Mutating a minibinder against an NADH-quinone oxidoreductase

The target is a protein chain, possibly a single domain, of NADH-quinone oxidoreductase from a Chloroflexota bacterium. The site addressed by the starting design is a partly helical stretch near its C-terminus, where aromatic and aliphatic side chains lie among acidic ones.

Target sequence: MLHPATTATLSPKEIVSRIESLAGPSYEKGRVDHGDAVVAVTPDAWPKLFEALRTDSELSFEQLIDITAVHWPLDDGREFELVWQFRSLSKNLYARVTTRLADGTGVNSATQTFASANYLEREVYDLFGIDFQGHPNLKRILLPQEYEGHPLRKEYPVEGPNFPEDAHRNDLFGELDPDDFWSAIDRAAEE

The starting binder is a three-helix protein of 86 residues: GEMELREALNNLYYEFMREYKAAIRAGDYRLALRKVDEYHAIFMDILDREGPKAFEPKKARLVLMSTDAYFKNVRANVLREYLSQL

Backbone model:
């Protein structure tokens, strides 16, 4: 039975060095950012690096916690930055690994290594239009089917026609009084 | 009957609102969107199954449509706020 360590078994710098070794020629750079290991790798690291991160005896990254993306439309040939956040419960470690992608390119799916990637990649696809090769069911989950485009690409208009006309900040909670709801229903039913 | 179903839906609504507000206050918009979608599905399932039994046909349709519109509007508001912070 695996037990979480009370302290991390590697320093952030040691984690960077270990990931550099695993990534080999795909390694671009590494740094420690506010105590976290952050490593950039070229897209060809994947999917092989997913397996290496999970199975390495010193890292043992059992969990993929999150996938996020940023769209930089003016960064020619590197318009997207994907960020994977990994956790080792057994070693009490965290790391972020990043990859820059050209617009219109995809990246290999992590779903064969990390079950959590299924939902996380669909979310990124829905918001950014990034393709994940090998994903078993890549389709929209956050936006309604009638919503046009991928809203977090910088070229997409924020107030597109898919948003309800009455949506605004003061309705963020959308709280209603059930008595008012039922009164409105009762009145409409009598018409 | 109708009043029993109204009360059940009201109680479910307060349960939704409690969890949803907690997510929003924590700044966890992904969780908030997930809660909206989860409760939206629960409400629509209950209304599809129990609505025709509890309400006159026109009222059953009105409740179903209004509930669907409510959750869609809440979802749009949360998504707009989430996008504005990215």
């Amino acid at each position: 039975m695996l037990h979480p360590a009370t302290t991390a078994t590697l320093s952030p710098k040691e984690i960077v060095s270990r990931i550099e070794s695993l990534a080999g020629p795909s390694y671009e750079k590494g740094r420690v950012d506010h105590g976290d290991a952050v490593v950039a790798v070229t897209p060809d690291a994947w999917p092989k690096l997913f397996e290496a991160l999970r199975t390495d005896s010193e890292l043992s990254f059992e969990q993929l916690i999150d996938i996020t993306a940023v769209h930089w439309p003016l960064d020619d040939g590197r318009e997207f930055e994907l960020v994977w956040q990994f956790r080792s419960l057994s070693k009490n470690l965290y790391a972020r690994v990043t990859t820059r992608l050209a617009d219109g390119t995809g990246v290999n799916s992590a779903t064969q290594t990390f079950a959590s990637a299924n939902y996380l990649e669909r979310e990124v696809y829905d918001l950014f239009g990034i393709d994940f090769q090998g994903h078993p069911n890549l389709k929209r989950i956050l936006l309604p089917q009638e919503y046009e485009g991928h809203p977090l690409r910088k070229e997409y208009p924020v107030e597109g026609p898919n948003f309800p006309e009455d949506a605004h900040r003061n309705d963020l909670f959308g709280e209603l009084d059930p008595d008012d709801f039922w009164s409105a229903i009762d009145r409409a039913a009598e018409e | 009957g109708e009043m029993e179903l109204r009360e059940a839906l009201n109680n479910l609504y307060y349960e939704f609102m409690r969890e949803y507000k907690a997510a929003i206050r924590a700044g966890d918009y992904r969780l908030a969107l997930r809660k909206v979608d989860e409760y939206h599905a629960i409400f629509m399932d209950i209304l599809d199954r129990e609505g025709p039994k509890a309400f006159e046909p026109k009222k059953a349709r009105l409740v179903l449509m209004s509930t669907d519109a409510y959750f869609k509007n809440v979802r749009a508001n949360v998504l707009r706020e989430y996008l504005s912070q990215l």

All structures here are predicted, and every effect on binding is computed from them rather than measured. Each trial mutates the baseline, meaning the best binder found up to that point.

The N10H variant's predicted affinity for the target falls sharply. In the baseline, N10 of the binder's first helix rests against target P178 and hydrogen bonds to target W182. With histidine there, no reliable binding arrangement emerges. The bulkier ring probably cannot reproduce the fit of the small amide, and N10 is retained.

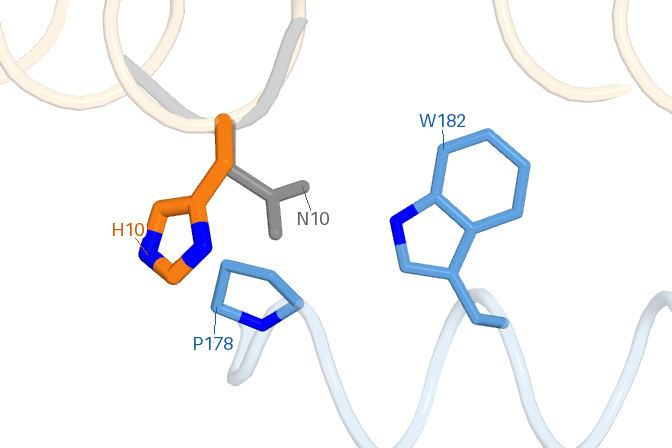
N10H beside target P178 and W182, with the old side chain in gray, the new one in orange and target residues in blue. These views use one predicted model apiece and draw its polar contacts as dashes; the text goes by what most predictions agree on, which may be fewer bonds.

Per the model, binding after R25K and V78A together moves neither up nor down. R25, in the first helix, and V78, in the third, only graze target F173 and L172 respectively, and their replacements make no consistent contact. The binder shifts, and its K21 settles against target E175. Both positions seem peripheral in this arrangement, and the baseline is unchanged.

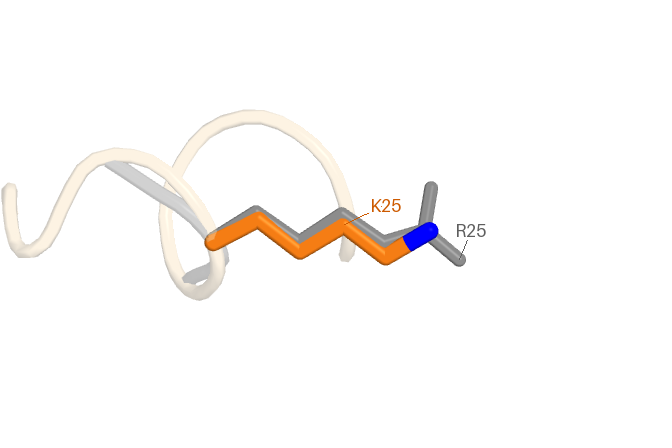
R25K, with no target residue near enough to be shown.

Against the target, the variant carrying E38N and L64K is predicted to perform far better than the baseline. E38, in the second helix, has no stable partner, whereas N38 hydrogen bonds to target D66 and lies against target Q85. A neutral amide plausibly suits an acidic neighbour that would repel glutamate. In the third helix, L64 makes no lasting contact and K64 just brushes target H34. The binder also shifts, bringing its E4 against target L74, near D75, and its L5 against target W72. The credit cannot be divided between the mutations, and both enter the baseline.

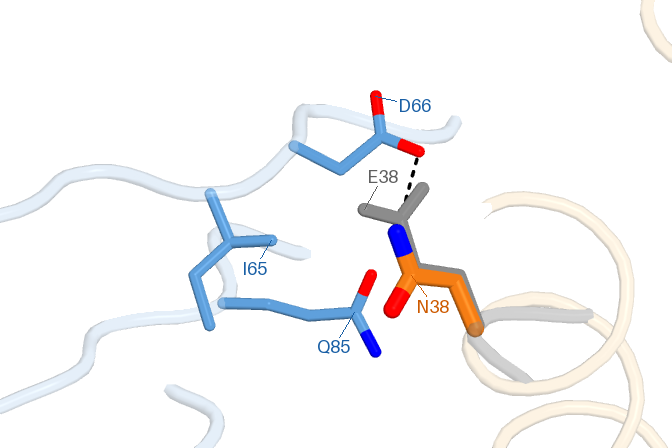
E38N with target I65, D66 and Q85.

The pairing of E4Q and R18H greatly weakens the modelled interaction. In the first helix, E4 lies against target L74 and R18 lightly touches target L127 and E159. Neither replacement keeps a contact, and the binder adopts a different orientation. Either mutation could be responsible, and both are discarded.

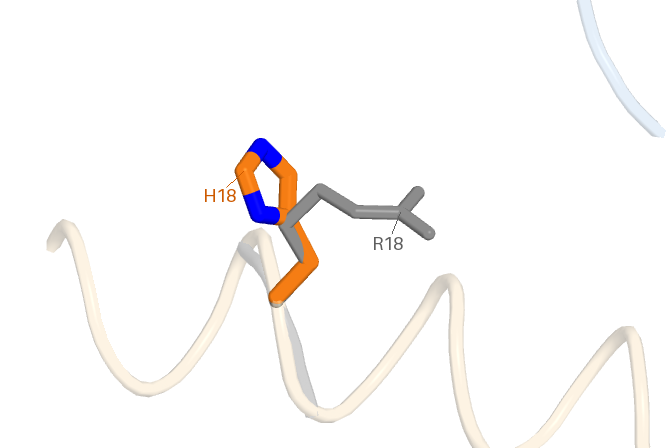
R18H, with no target residue within drawing range.

With M65E, the predicted complex seems much more loosely bound. Neither side chain at this third-helix position contacts the target consistently, so direct contacts do not explain the result. The binder shifts, however, and its E4 and L5 leave target L74 and W72. Added negative charge may be unwelcome near so acidic a partner. M65 stays.

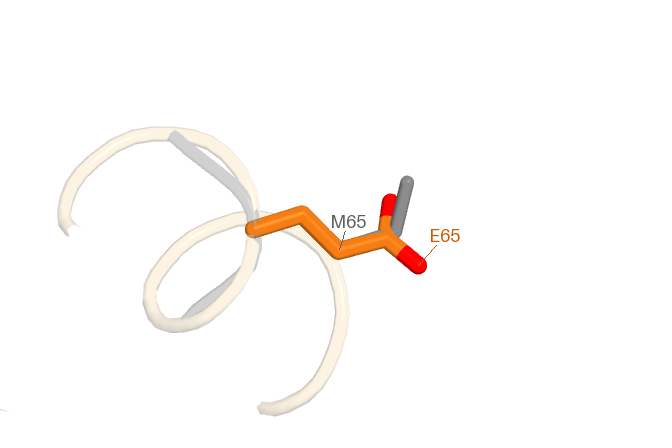
M65E, shown without target residues because none lies close by.

With S66A, the binder is expected to grip the target about as well as before. Serine and alanine both sit against target F181 from the third helix, suggesting that a small side chain suffices and the hydroxyl adds little. The baseline keeps serine.

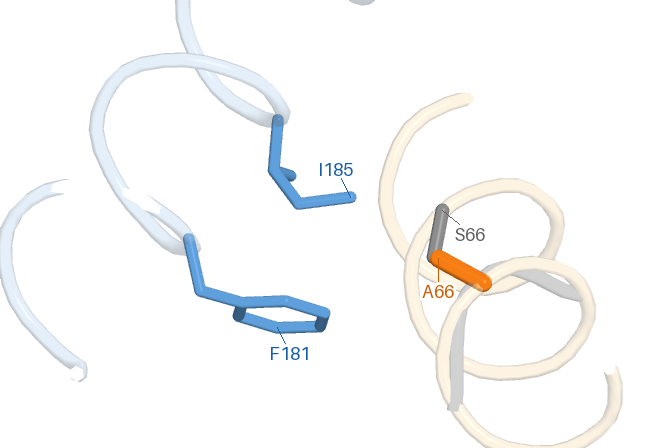
S66A next to target F181 and I185.

The E4R variant's computed affinity drops steeply. Arginine might be expected to relieve repulsion from target D75, but it loses glutamate's contact with target L74 and finds no other. As the binder shifts, its L5 and A8 part from target W72 and its E15 from target F128, although its L83 reaches target L152. E4 may help to seat the start of the first helix, and it is kept.

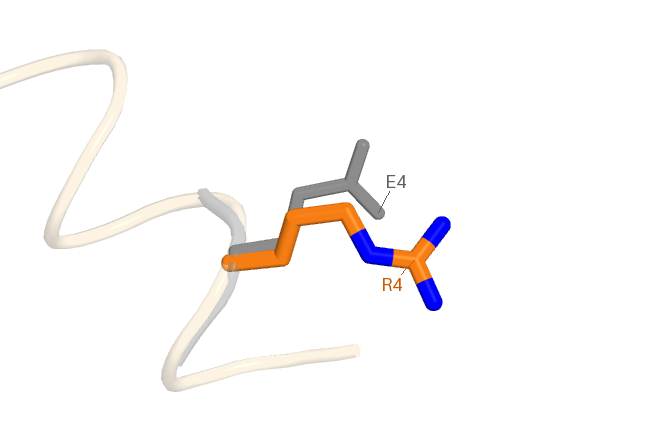
E4R, with no target residue close enough to appear.

Per the model, binding after E19Q moves upward. E19, in the first helix, sits near two target acids, D66 and E123. Glutamine is similar in size but uncharged, and makes only light contact with target E123 and L127, so the gain probably comes from relieved repulsion. The binder's E4 and E7 also meet target P73, its D37 meets target M1, and E4 is no longer near target D75. E19Q joins the baseline.

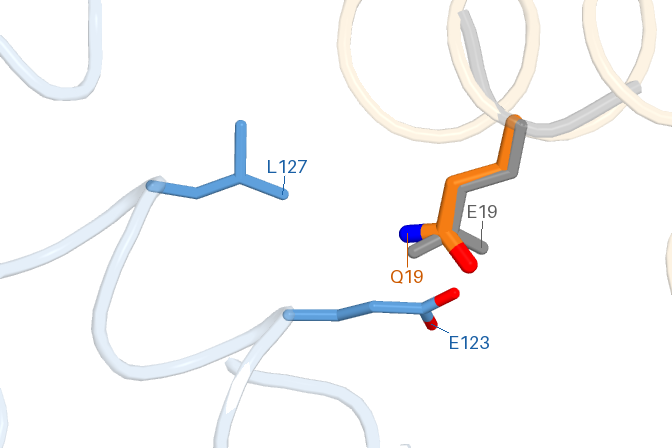
E19Q beside target E123 and L127.

Against the target, the E15K variant is predicted to perform far worse than the baseline. In the first helix, E15 rests on target F128, whereas lysine lies against target T68 and L127 and forms a salt bridge with target E123. The second helix gains a hydrogen bond from R34 to target Y94, but loses the one from N38 to target D66, along with the contacts of I42 with target T68 and D37 with target M1. The new ion pair apparently costs more than it brings, and E15 remains.

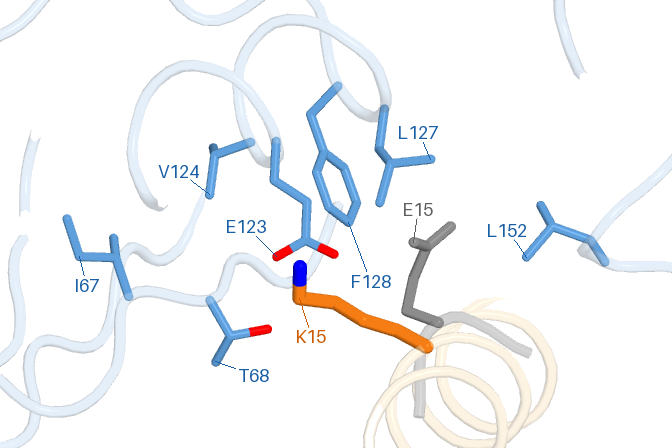
E15K among target T68, E123, L127 and F128.

The effect of Y39V is to strengthen the predicted interaction. Y39, in the second helix, leans on target T68, while valine has no persistent contact. The contacts alone do not account for the gain, though removing a large ring may let the neighbouring side chains settle more comfortably. Y39V is carried forward.

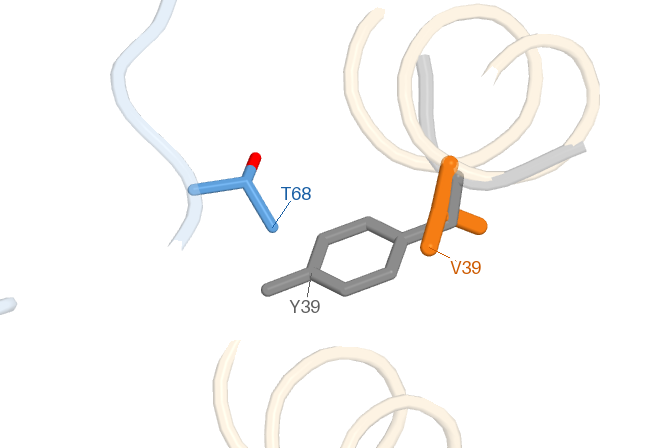
Y39V and target T68.

With E4V, the modelled complex seems far more loosely bound. Glutamate lies along target P73 and L74, but valine engages neither, and the binder takes up another orientation. Arginine, and glutamine in its paired trial, also lose contact here, suggesting that both the reach and the charge of glutamate matter. E4 is retained.

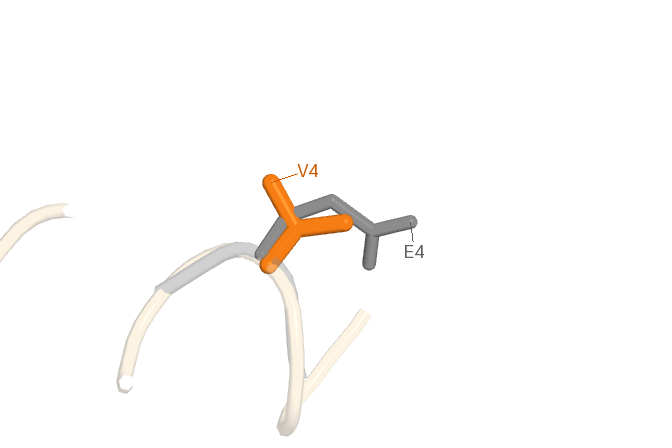
E4V, with no target residue nearby to draw.

With E15K, now on the baseline containing V39, the binder is predicted to grip the target less well. Here E15 hydrogen bonds to the backbone of target A69 and touches target F128. Lysine touches target L127 and F128 but gives up that bond. The binder's L12 gains target V70 and its Q19 bonds to target E123, yet its N11 loses the backbone of target H71, and its M44 and D48 lose contacts with target H34 and D33. On both backgrounds, lysine seems to unsettle the surrounding interface, and it is again set aside.

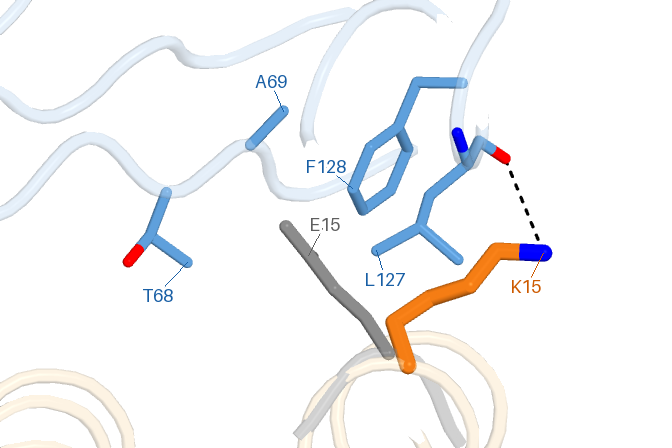
E15K with target T68, A69, L127 and F128.

The R34I variant's predicted affinity decreases markedly. R34, in the second helix, lies against target I65, which isoleucine scarcely reaches despite being hydrophobic. Binder E4 gains a hydrogen bond to the backbone of target L74, but the bond from N11 to target H71 and the salt bridge from R25 to target D166 disappear. Arginine's length, and perhaps its charge, appear to suit this spot, so R34 stays.

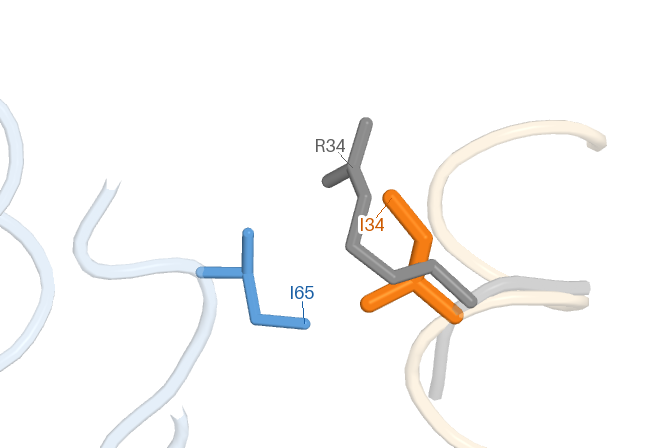
R34I beside target I65.

Per the model, binding after N38T holds roughly level. Threonine preserves the hydrogen bond to target D66 and the contact with target Q85, although the backbone bond to Q85 is lost and binder Y70 no longer rests on target G174. Either small, neutral hydrogen-bond donor seems adequate, and the baseline keeps asparagine.

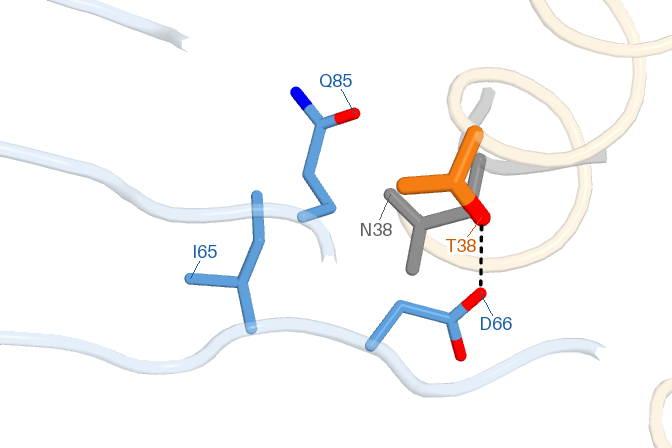
N38T with target I65, D66 and Q85.

Against the target, the D48K variant is expected to perform worse than the baseline. D48, in the second helix, hydrogen bonds to target H34 and touches target D33 despite their shared charge. Lysine only skims both and forms no salt bridge, while binder N11 and M44 lose target H71 and H34. The short aspartate's hydrogen bond probably outweighs the repulsion, and D48 is kept.

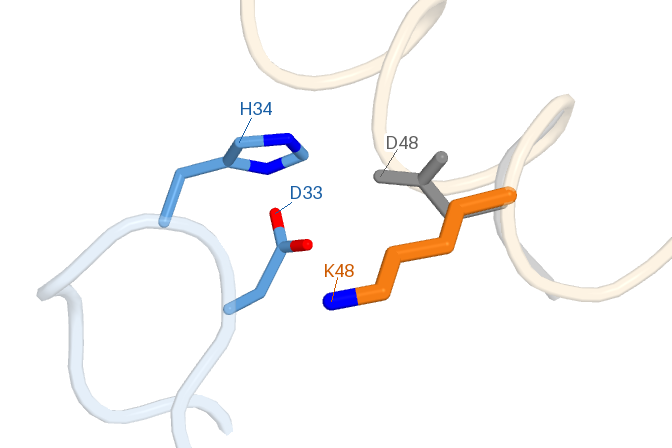
D48K near target D33 and H34.

The V63G mutation severely weakens the computed interaction. V63, in the third helix, nestles against target W182 and I185, and with glycine no dependable complex is predicted. Losing the side chain likely leaves a hydrophobic gap and may also destabilize the helix. V63 remains.

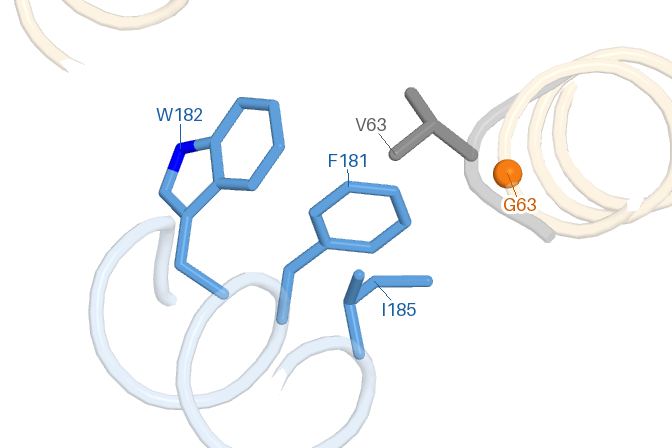
V63G with target F181, W182 and I185.

The best design overall carries E19Q, E38N, Y39V and L64K. It is predicted to bind far better than the starting design, through a confidently modelled interface.

Final sequence: GEMELREALNNLYYEFMRQYKAAIRAGDYRLALRKVDNVHAIFMDILDREGPKAFEPKKARLVKMSTDAYFKNVRANVLREYLSQL

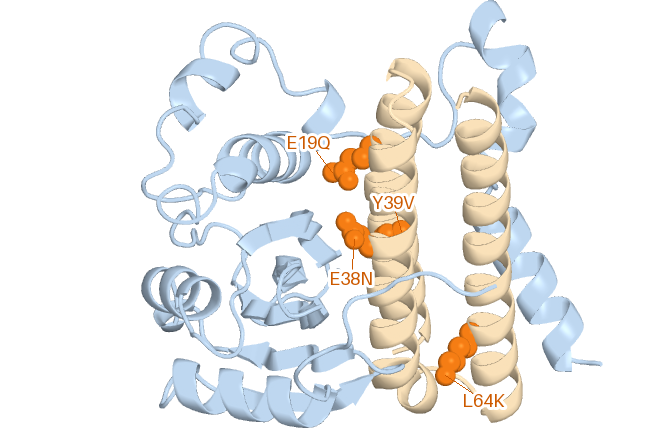
The final complex, with the target in pale blue, the binder in pale orange and the side chains that differ from the start as orange spheres.

The predictions favor a binder that covers both the target's C-terminal stretch and the neighbouring strands and loop. At the former, they favor a compact amide at binder position 10 against target P178 and W182, a hydrophobic side chain at 63 against target W182 and I185, and a small one at 66 against target F181. Binder R6 and K59 pair with target D186, and K21 with target E175, though these pairs are not tested directly.

Across the rest of the site, the predictions favor neutral polar residues facing target D66 and E123: glutamine at binder position 19, and asparagine or threonine at 38. They also prefer valine to tyrosine at 39 and retain the long arginine at 34. Binder E4, E15 and D48 are best kept acidic, to preserve their contacts with target P73 and L74, A69 and F128, and H34 respectively. The changes to avoid are histidine at 10, glycine at 63, glutamate at 65, and charge reversals made simply because an acid lies nearby on the target.